An aspartate, a charged residue on a largely greasy helix face, distinguishes this site on riboflavin kinase from Bilateria. The binder is a helical minibinder of 88 residues. Every structure and outcome here comes from computation, and no affinity is measured.

Target: MKIKPNSELAKVLPYFTCGKIIKGFGRGSRELGIPTANFPEDVVKSLPEAVNRGIYFGWASVDNGPVYKMVMSIGWNPYYDNTEKSMETHIMHNFNRDLYGSVLKVCIAGYLRAEMNFNSLDALIEAIQNDIKQASEQLDKSEYKQYSDHPFFQNQE

Starting design: MKKDEEILKLAKEIIKMLIKRVKKRLDEQIKNGEDDTNSWYSVIYRLVLAKERGDPDNLVRFAEKFNFKDNEELVKLAKKLKRLLKKR

Predicted structure:
Amino acid sequence: MKIKPNSELAKVLPYFTCGKIIKGFGRGSRELGIPTANFPEDVVKSLPEAVNRGIYFGWASVDNGPVYKMVMSIGWNPYYDNTEKSMETHIMHNFNRDLYGSVLKVCIAGYLRAEMNFNSLDALIEAIQNDIKQASEQLDKSEYKQYSDHPFFQNQE
Amino acid sequence: MKKDEEILKLAKEIIKMLIKRVKKRLDEQIKNGEDDTNSWYSVIYRLVLAKERGDPDNLVRFAEKFNFKDNEELVKLAKKLKRLLKKR
Repeated sequence: MKIKPNSELAKVLPYFTCGKIIKGFGRGSRELGIPTANFPEDVVKSLPEAVNRGIYFGWASVDNGPVYKMVMSIGWNPYYDNTEKSMETHIMHNFNRDLYGSVLKVCIAGYLRAEMNFNSLDALIEAIQNDIKQASEQLDKSEYKQYSDHPFFQNQE
Repeated sequence: MKKDEEILKLAKEIIKMLIKRVKKRLDEQIKNGEDDTNSWYSVIYRLVLAKERGDPDNLVRFAEKFNFKDNEELVKLAKKLKRLLKKR
């Protein structure tokens, strides 16, 4: 029941998983027609208990393509009264196509920060800029970069 | 080279306008008592990344997918960028 932050998380990371990309729950994405790269419920429910809400960094591959850096938001699913988590992957690559229905493979390599409430768009922009910068810097370190070559990303399924 | 500079300048202008439109929408939501800032994370993430990586082809896709019903100027800029990209 009680899970100590960081110490229990270190025991389960890096964590590898995959699933088909589904449409996300973000209001801005749905209003603008740009879907998020969300994992389906079965993938979310398989997360280790120690992987709590927050912002994470790691590696991602779409349809067995190149492995890119990514930031993952793990939060609450808005349709389940904060009883179900969500996994939203933000890949550091701009694809030229819709990813809905593609197979997403990820490595959750490390934790960046807890979720934060923002009282302005400028604050959100700054937080995202920092998330990208920090995740990218961490993923360049040998301890995390080694996962970009992990066999998980090279196995066809 | 000069064509590439024109494309990048236009792309930066489009990104600026898209961010401003998101700000306008969010400001209206806040005035109506709806603090929905985190729901914009993925949209802002894509715009920040596009700005940092310089990806004008994907920026046309973003501008065409943005459904701001009152944004005729953005649509005109996106069409101009699309024409420039086709002629390079």

At the start, the binder's second helix lays Y41, I44 and Y45 against that face, with Y41 hydrogen-bonding to the aspartate, target D131. The first helix leans on target L121, and the third reaches the loops around target I34 and N96. All swaps are in the binder.

## Mutant 1

Problem: Are E34Q, V43I and I44R predicted to weaken the interaction?

Solution: Yes, greatly, and no reliable pose emerges. In the starting design, binder I44 nestles among target L121, L124, I125 and I128, where burying a charged arginine is probably costly. Binder E34's salt bridge to target R27 and V43's contact with target S29 are also at stake, so the blame is uncertain.

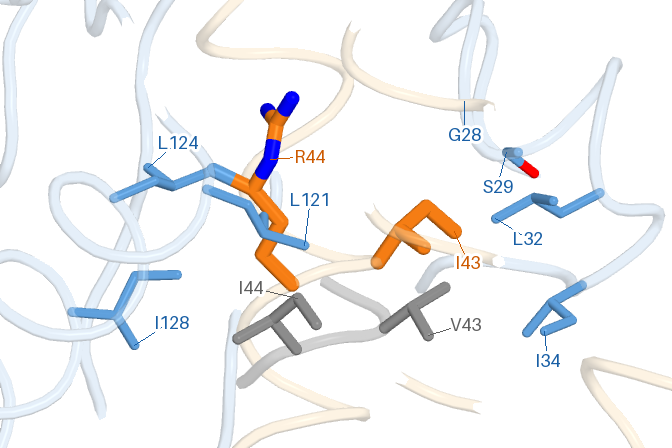
I44R and V43I near target S29, L121, L124 and I128, with old side chains gray, new ones orange and target residues blue. Each close-up shows one of several predicted models, with close polar atoms joined by dashes; the text follows the consensus of the predictions, so the two can differ.

## Mutant 2

Problem: The V43H, L49Y mutant and the starting design are predicted to bind about equally. True or false?

Solution: False; the mutant fares worse. Binder H43 adds hydrogen bonds to target S29 and the I34 backbone, while Y49 bonds to the backbone of target M92 and H93. These gains do not explain the decline, though burying polar groups may cost more than the bonds repay.

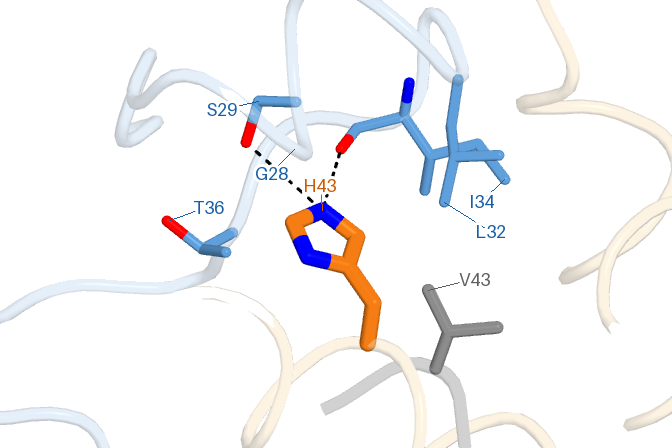
V43H beside target G28, S29, L32, I34 and T36.

## Mutant 3

Problem: Do I19R and E34Q enhance predicted affinity over the starting design?

Solution: No, they diminish it. Binder I19 only grazes target L121 and I125, whereas R19 forms a salt bridge with target D122. Neutral Q34, however, loses the bridge to target R27, which may be the more valuable pairing.

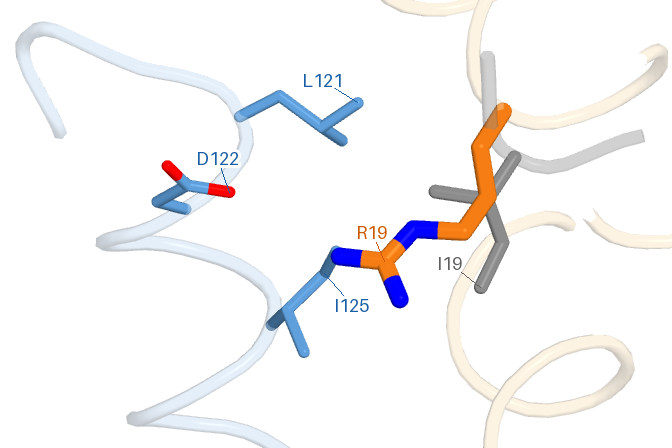
I19R near target L121, D122 and I125.

## Mutant 4

Problem: Were the binder to carry Y41V and R61H, how would it fare?

Solution: Likely worse than the starting design. Binder Y41 rests on target H90 and I128 while bonding to D131, a reach valine lacks. Binder Y45 takes over the D131 bond but surrenders its own to the target H90 backbone. H61 also drops the arginine's hold on target N96, so either swap could matter.

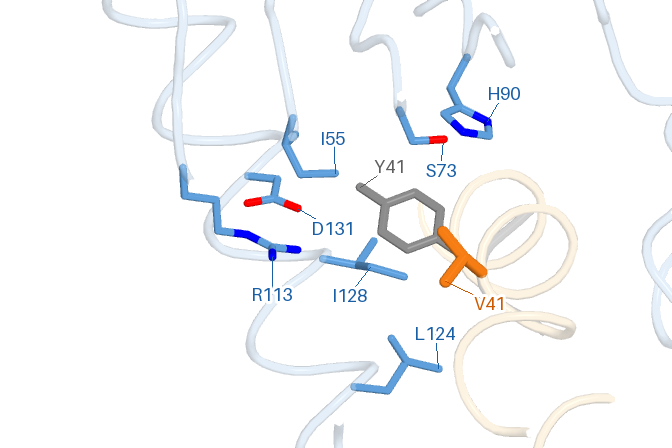
Y41V among target H90, L124, I128 and D131.

## Mutant 5

Problem: Do L26F and K65R weaken the modelled interaction?

Solution: No, it tightens, and this becomes the best design so far. Binder L26 touches only target L121, but the broader phenylalanine also covers target F118 and S120. Binder position 65 trades contact with target I34 for a salt bridge to target D98. Both plausibly help.

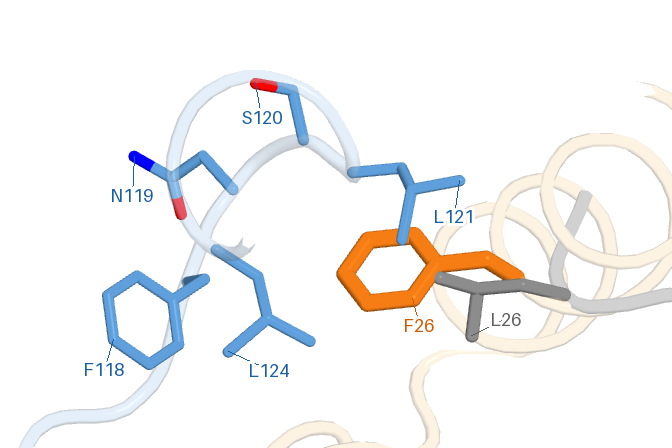
L26F beside target F118, S120 and L121.

## Mutant 6

Problem: The Y45H, D55N mutant should bind about as well as the best design so far. True or false?

Solution: False; it is predicted to bind worse. Binder H45 still meets target V71, H90, I128 and I132, but loses I91 and the hydrogen bond to the H90 backbone. A smaller, more polar ring probably suits this greasy pocket less. Binder N55 keeps the old contact with target N94.

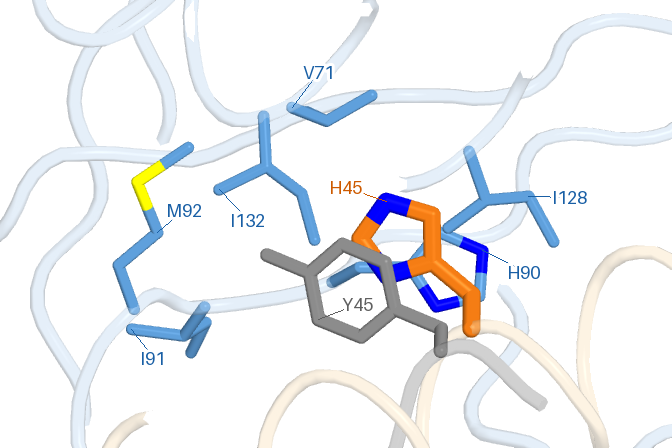
Y45H among target V71, H90, I91, I128 and I132.

## Mutant 7

Problem: Do R53W and R61Y raise predicted affinity above the best design so far?

Solution: No, they lower it. Binder R53 hydrogen-bonds to the target M92 backbone, while tryptophan finds no lasting contact. Binder Y61 lies against target R97 and D98 but cannot keep the arginine's salt bridge to D98. Either loss could be responsible.

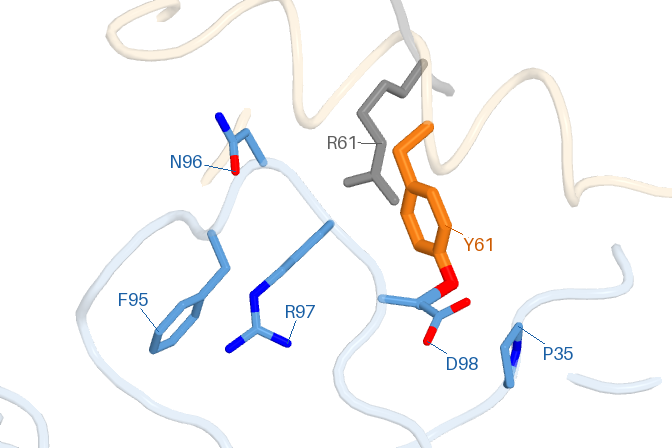
R61Y near target N96, R97 and D98.

## Mutant 8

Problem: How would a binder with Y41F and L49V compare with the best design so far?

Solution: It is predicted to do far worse. Binder F41 still sits on target H90 and I128 but has no hydroxyl for D131, possibly leaving that charge poorly satisfied. The shorter V49 no longer reaches target M92. These two small trims cannot be judged separately.

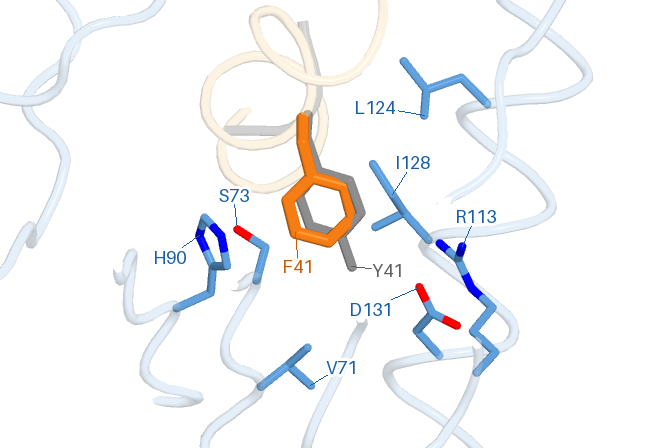
Y41F among target S73, H90, I128 and D131.

## Mutant 9

Problem: Are R46L and R53F expected to weaken the interaction?

Solution: Yes, severely, and the binder adopts a different pose. Binder R46 only brushes target I34 and P35, while R53 bonds to the target M92 backbone. Neither replacement makes steady contact. This edge of the site may need long hydrogen-bond donors to keep the helix placed.

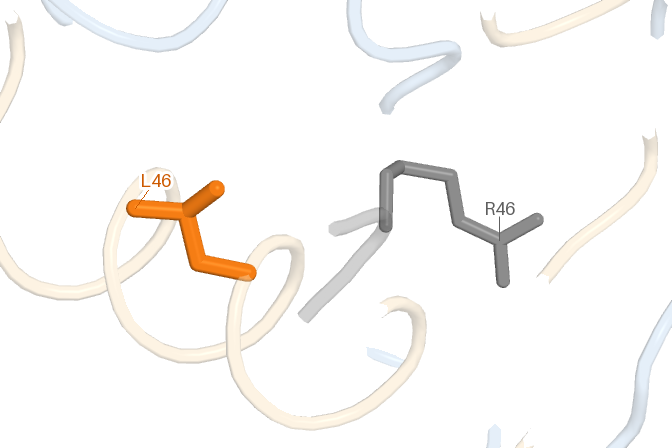
R46L, with the old binder laid onto the new pose and no target residue close enough to draw.

## Mutant 10

Problem: The A11M, W40F, N58A mutant ties with the best design so far in predicted binding. True or false?

Solution: False; it does better, and all three swaps carry forward. Binder W40 leans on target R27, whereas F40 settles against target G28 and L32, perhaps an easier fit for a smaller ring. Binder A58 touches target N94 in place of a bond to the F95 backbone. Position 11 has no steady contact either way, and no swap earns sole credit.

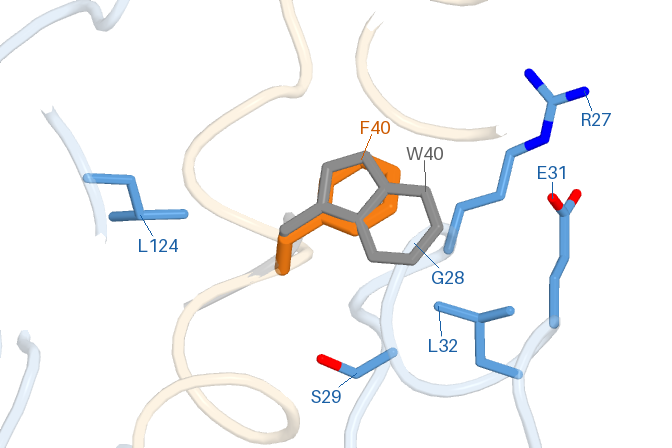
W40F beside target R27, G28 and L32.

## Mutant 11

Problem: Do V22H, R61M and F62Q improve predicted affinity over the best design so far?

Solution: No, it falls sharply, and the pose shifts. Binder H22 bonds to target E31 but abandons valine's contact with target L121. M61 loses a bond to the target F95 backbone, and Q62 puts a polar group against target I34. Polar replacements on greasy patches probably contribute.

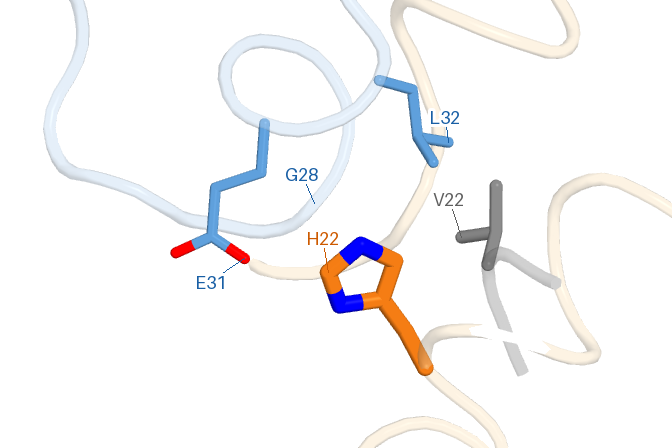
V22H near target G28, E31 and L32, with the old binder laid onto the new pose.

## Mutant 12

Problem: With R25V and E52P, how would the binder fare?

Solution: Likely far worse than the best design so far. Binder V25 touches target E31 and L32 but forfeits the salt bridge to E31. Binder E52 hardly meets the target, yet proline there may distort the second helix, which carries much of the interface.

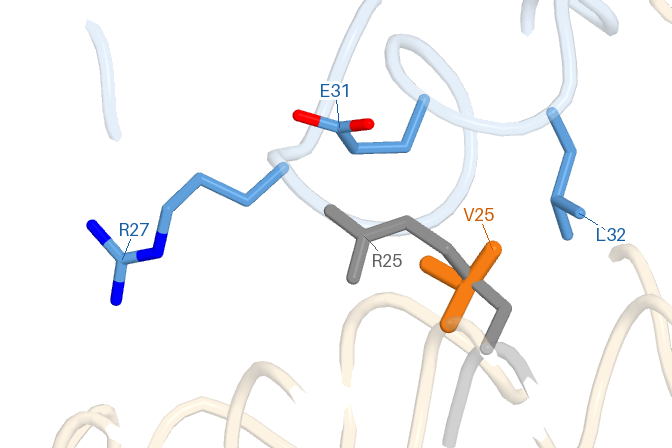
R25V near target R27, E31 and L32.

## Mutant 13

Problem: Do F26Y and Y41S weaken the computed interaction?

Solution: Yes, by a wide margin. Binder S41 is too short to cover target H90 or bond to D131, and binder Y45 loses its backbone bond to H90. Binder Y26 also slips off target F118. The serine is a strong suspect, since every mutant lacking Y41 falls behind, though each carries another swap.

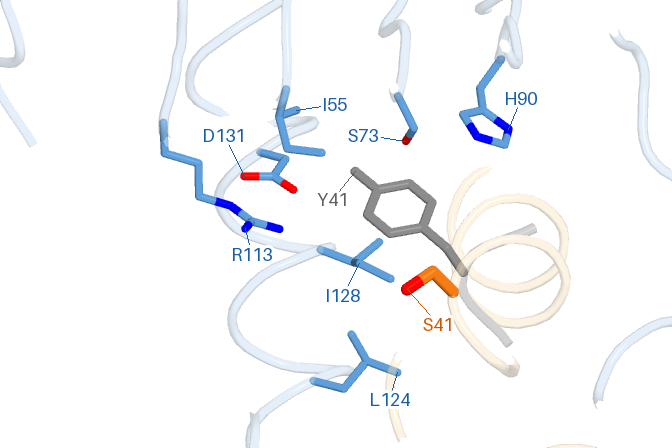
Y41S among target H90, L124, I128 and D131.

## Mutant 14

Problem: The F26W, R61F mutant should match the best design so far. True or false?

Solution: False; it is predicted to bind better and takes the lead. Binder W26 keeps target F118, S120 and L121 and adds L124. Binder F61 exchanges a backbone bond to target F95 for packing across target P35, N96 and R97. Broader coverage may explain the gain. The similar R61Y accompanies a decline, but with R53W and on an earlier design.

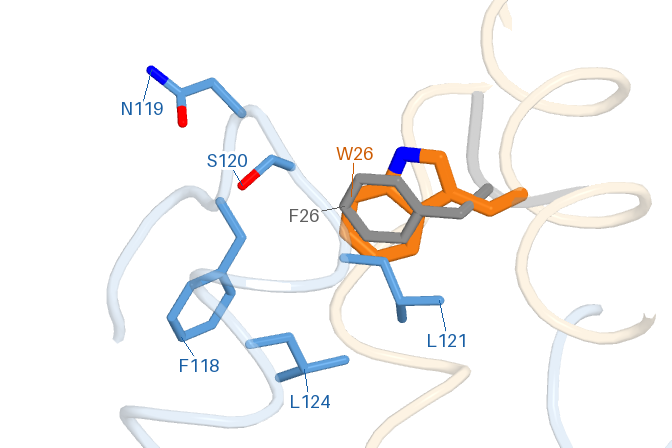
F26W against target F118, S120, L121 and L124.

## Mutant 15

Problem: Do F40L and D57E enhance predicted affinity over the best design so far?

Solution: No, it is comparable, and neither swap is kept. Binder L40 retains target G28 but loses L32, while position 57 only skims target N96 with either acid. An aromatic ring at binder position 40 therefore seems dispensable.

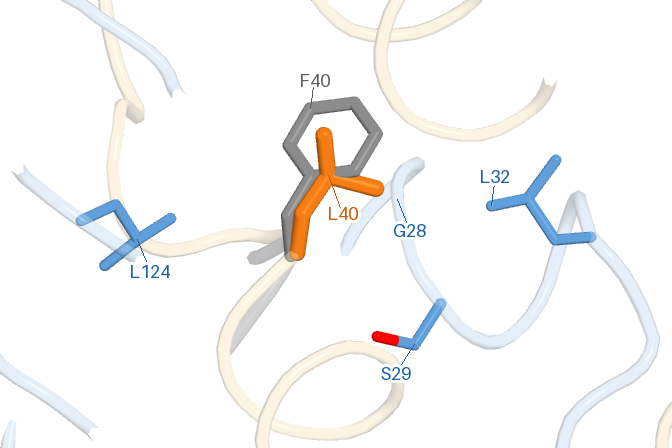
F40L beside target G28, S29 and L32.

## What the target wants

Mutant 14 is the best overall, with a confidently modelled interface and predicted binding far better than the start. It carries A11M, L26W, W40F, N58A, R61F and K65R.

Final design: MKKDEEILKLMKEIIKMLIKRVKKRWDEQIKNGEDDTNSFYSVIYRLVLAKERGDPDALVFFAERFNFKDNEELVKLAKKLKRLLKKR

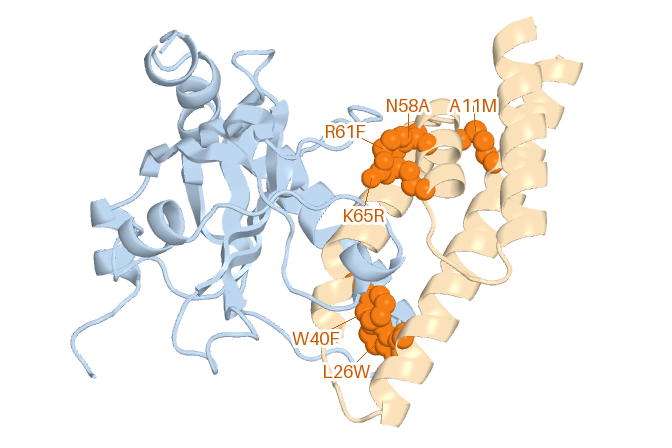
The final complex, with the target pale blue, the binder pale orange and side chains that differ from the start as orange spheres.

Because swaps always come in groups, lessons about single positions remain inferences. The predictions favor a core of binder Y41, I44 and Y45: a hydrophobic side chain for target L121, L124, I125 and I128, flanked by rings whose hydroxyls can reach target D131 and the H90 backbone. Around it, they favor a large aromatic at binder position 26 over target F118 and L121, phenylalanine or leucine at 40, phenylalanine at 61, and hydrophobic V22, V43, L49 and F62.

At the rim, they favor binder R25, E34 and R65 paired with target E31, R27 and D98, respectively, and binder R46 and R53 bonding to target backbone. They argue against putting charged or polar groups on the greasy patches, shortening the core tyrosines, replacing those two backbone-bonding arginines with hydrophobic residues, and placing proline in the second helix.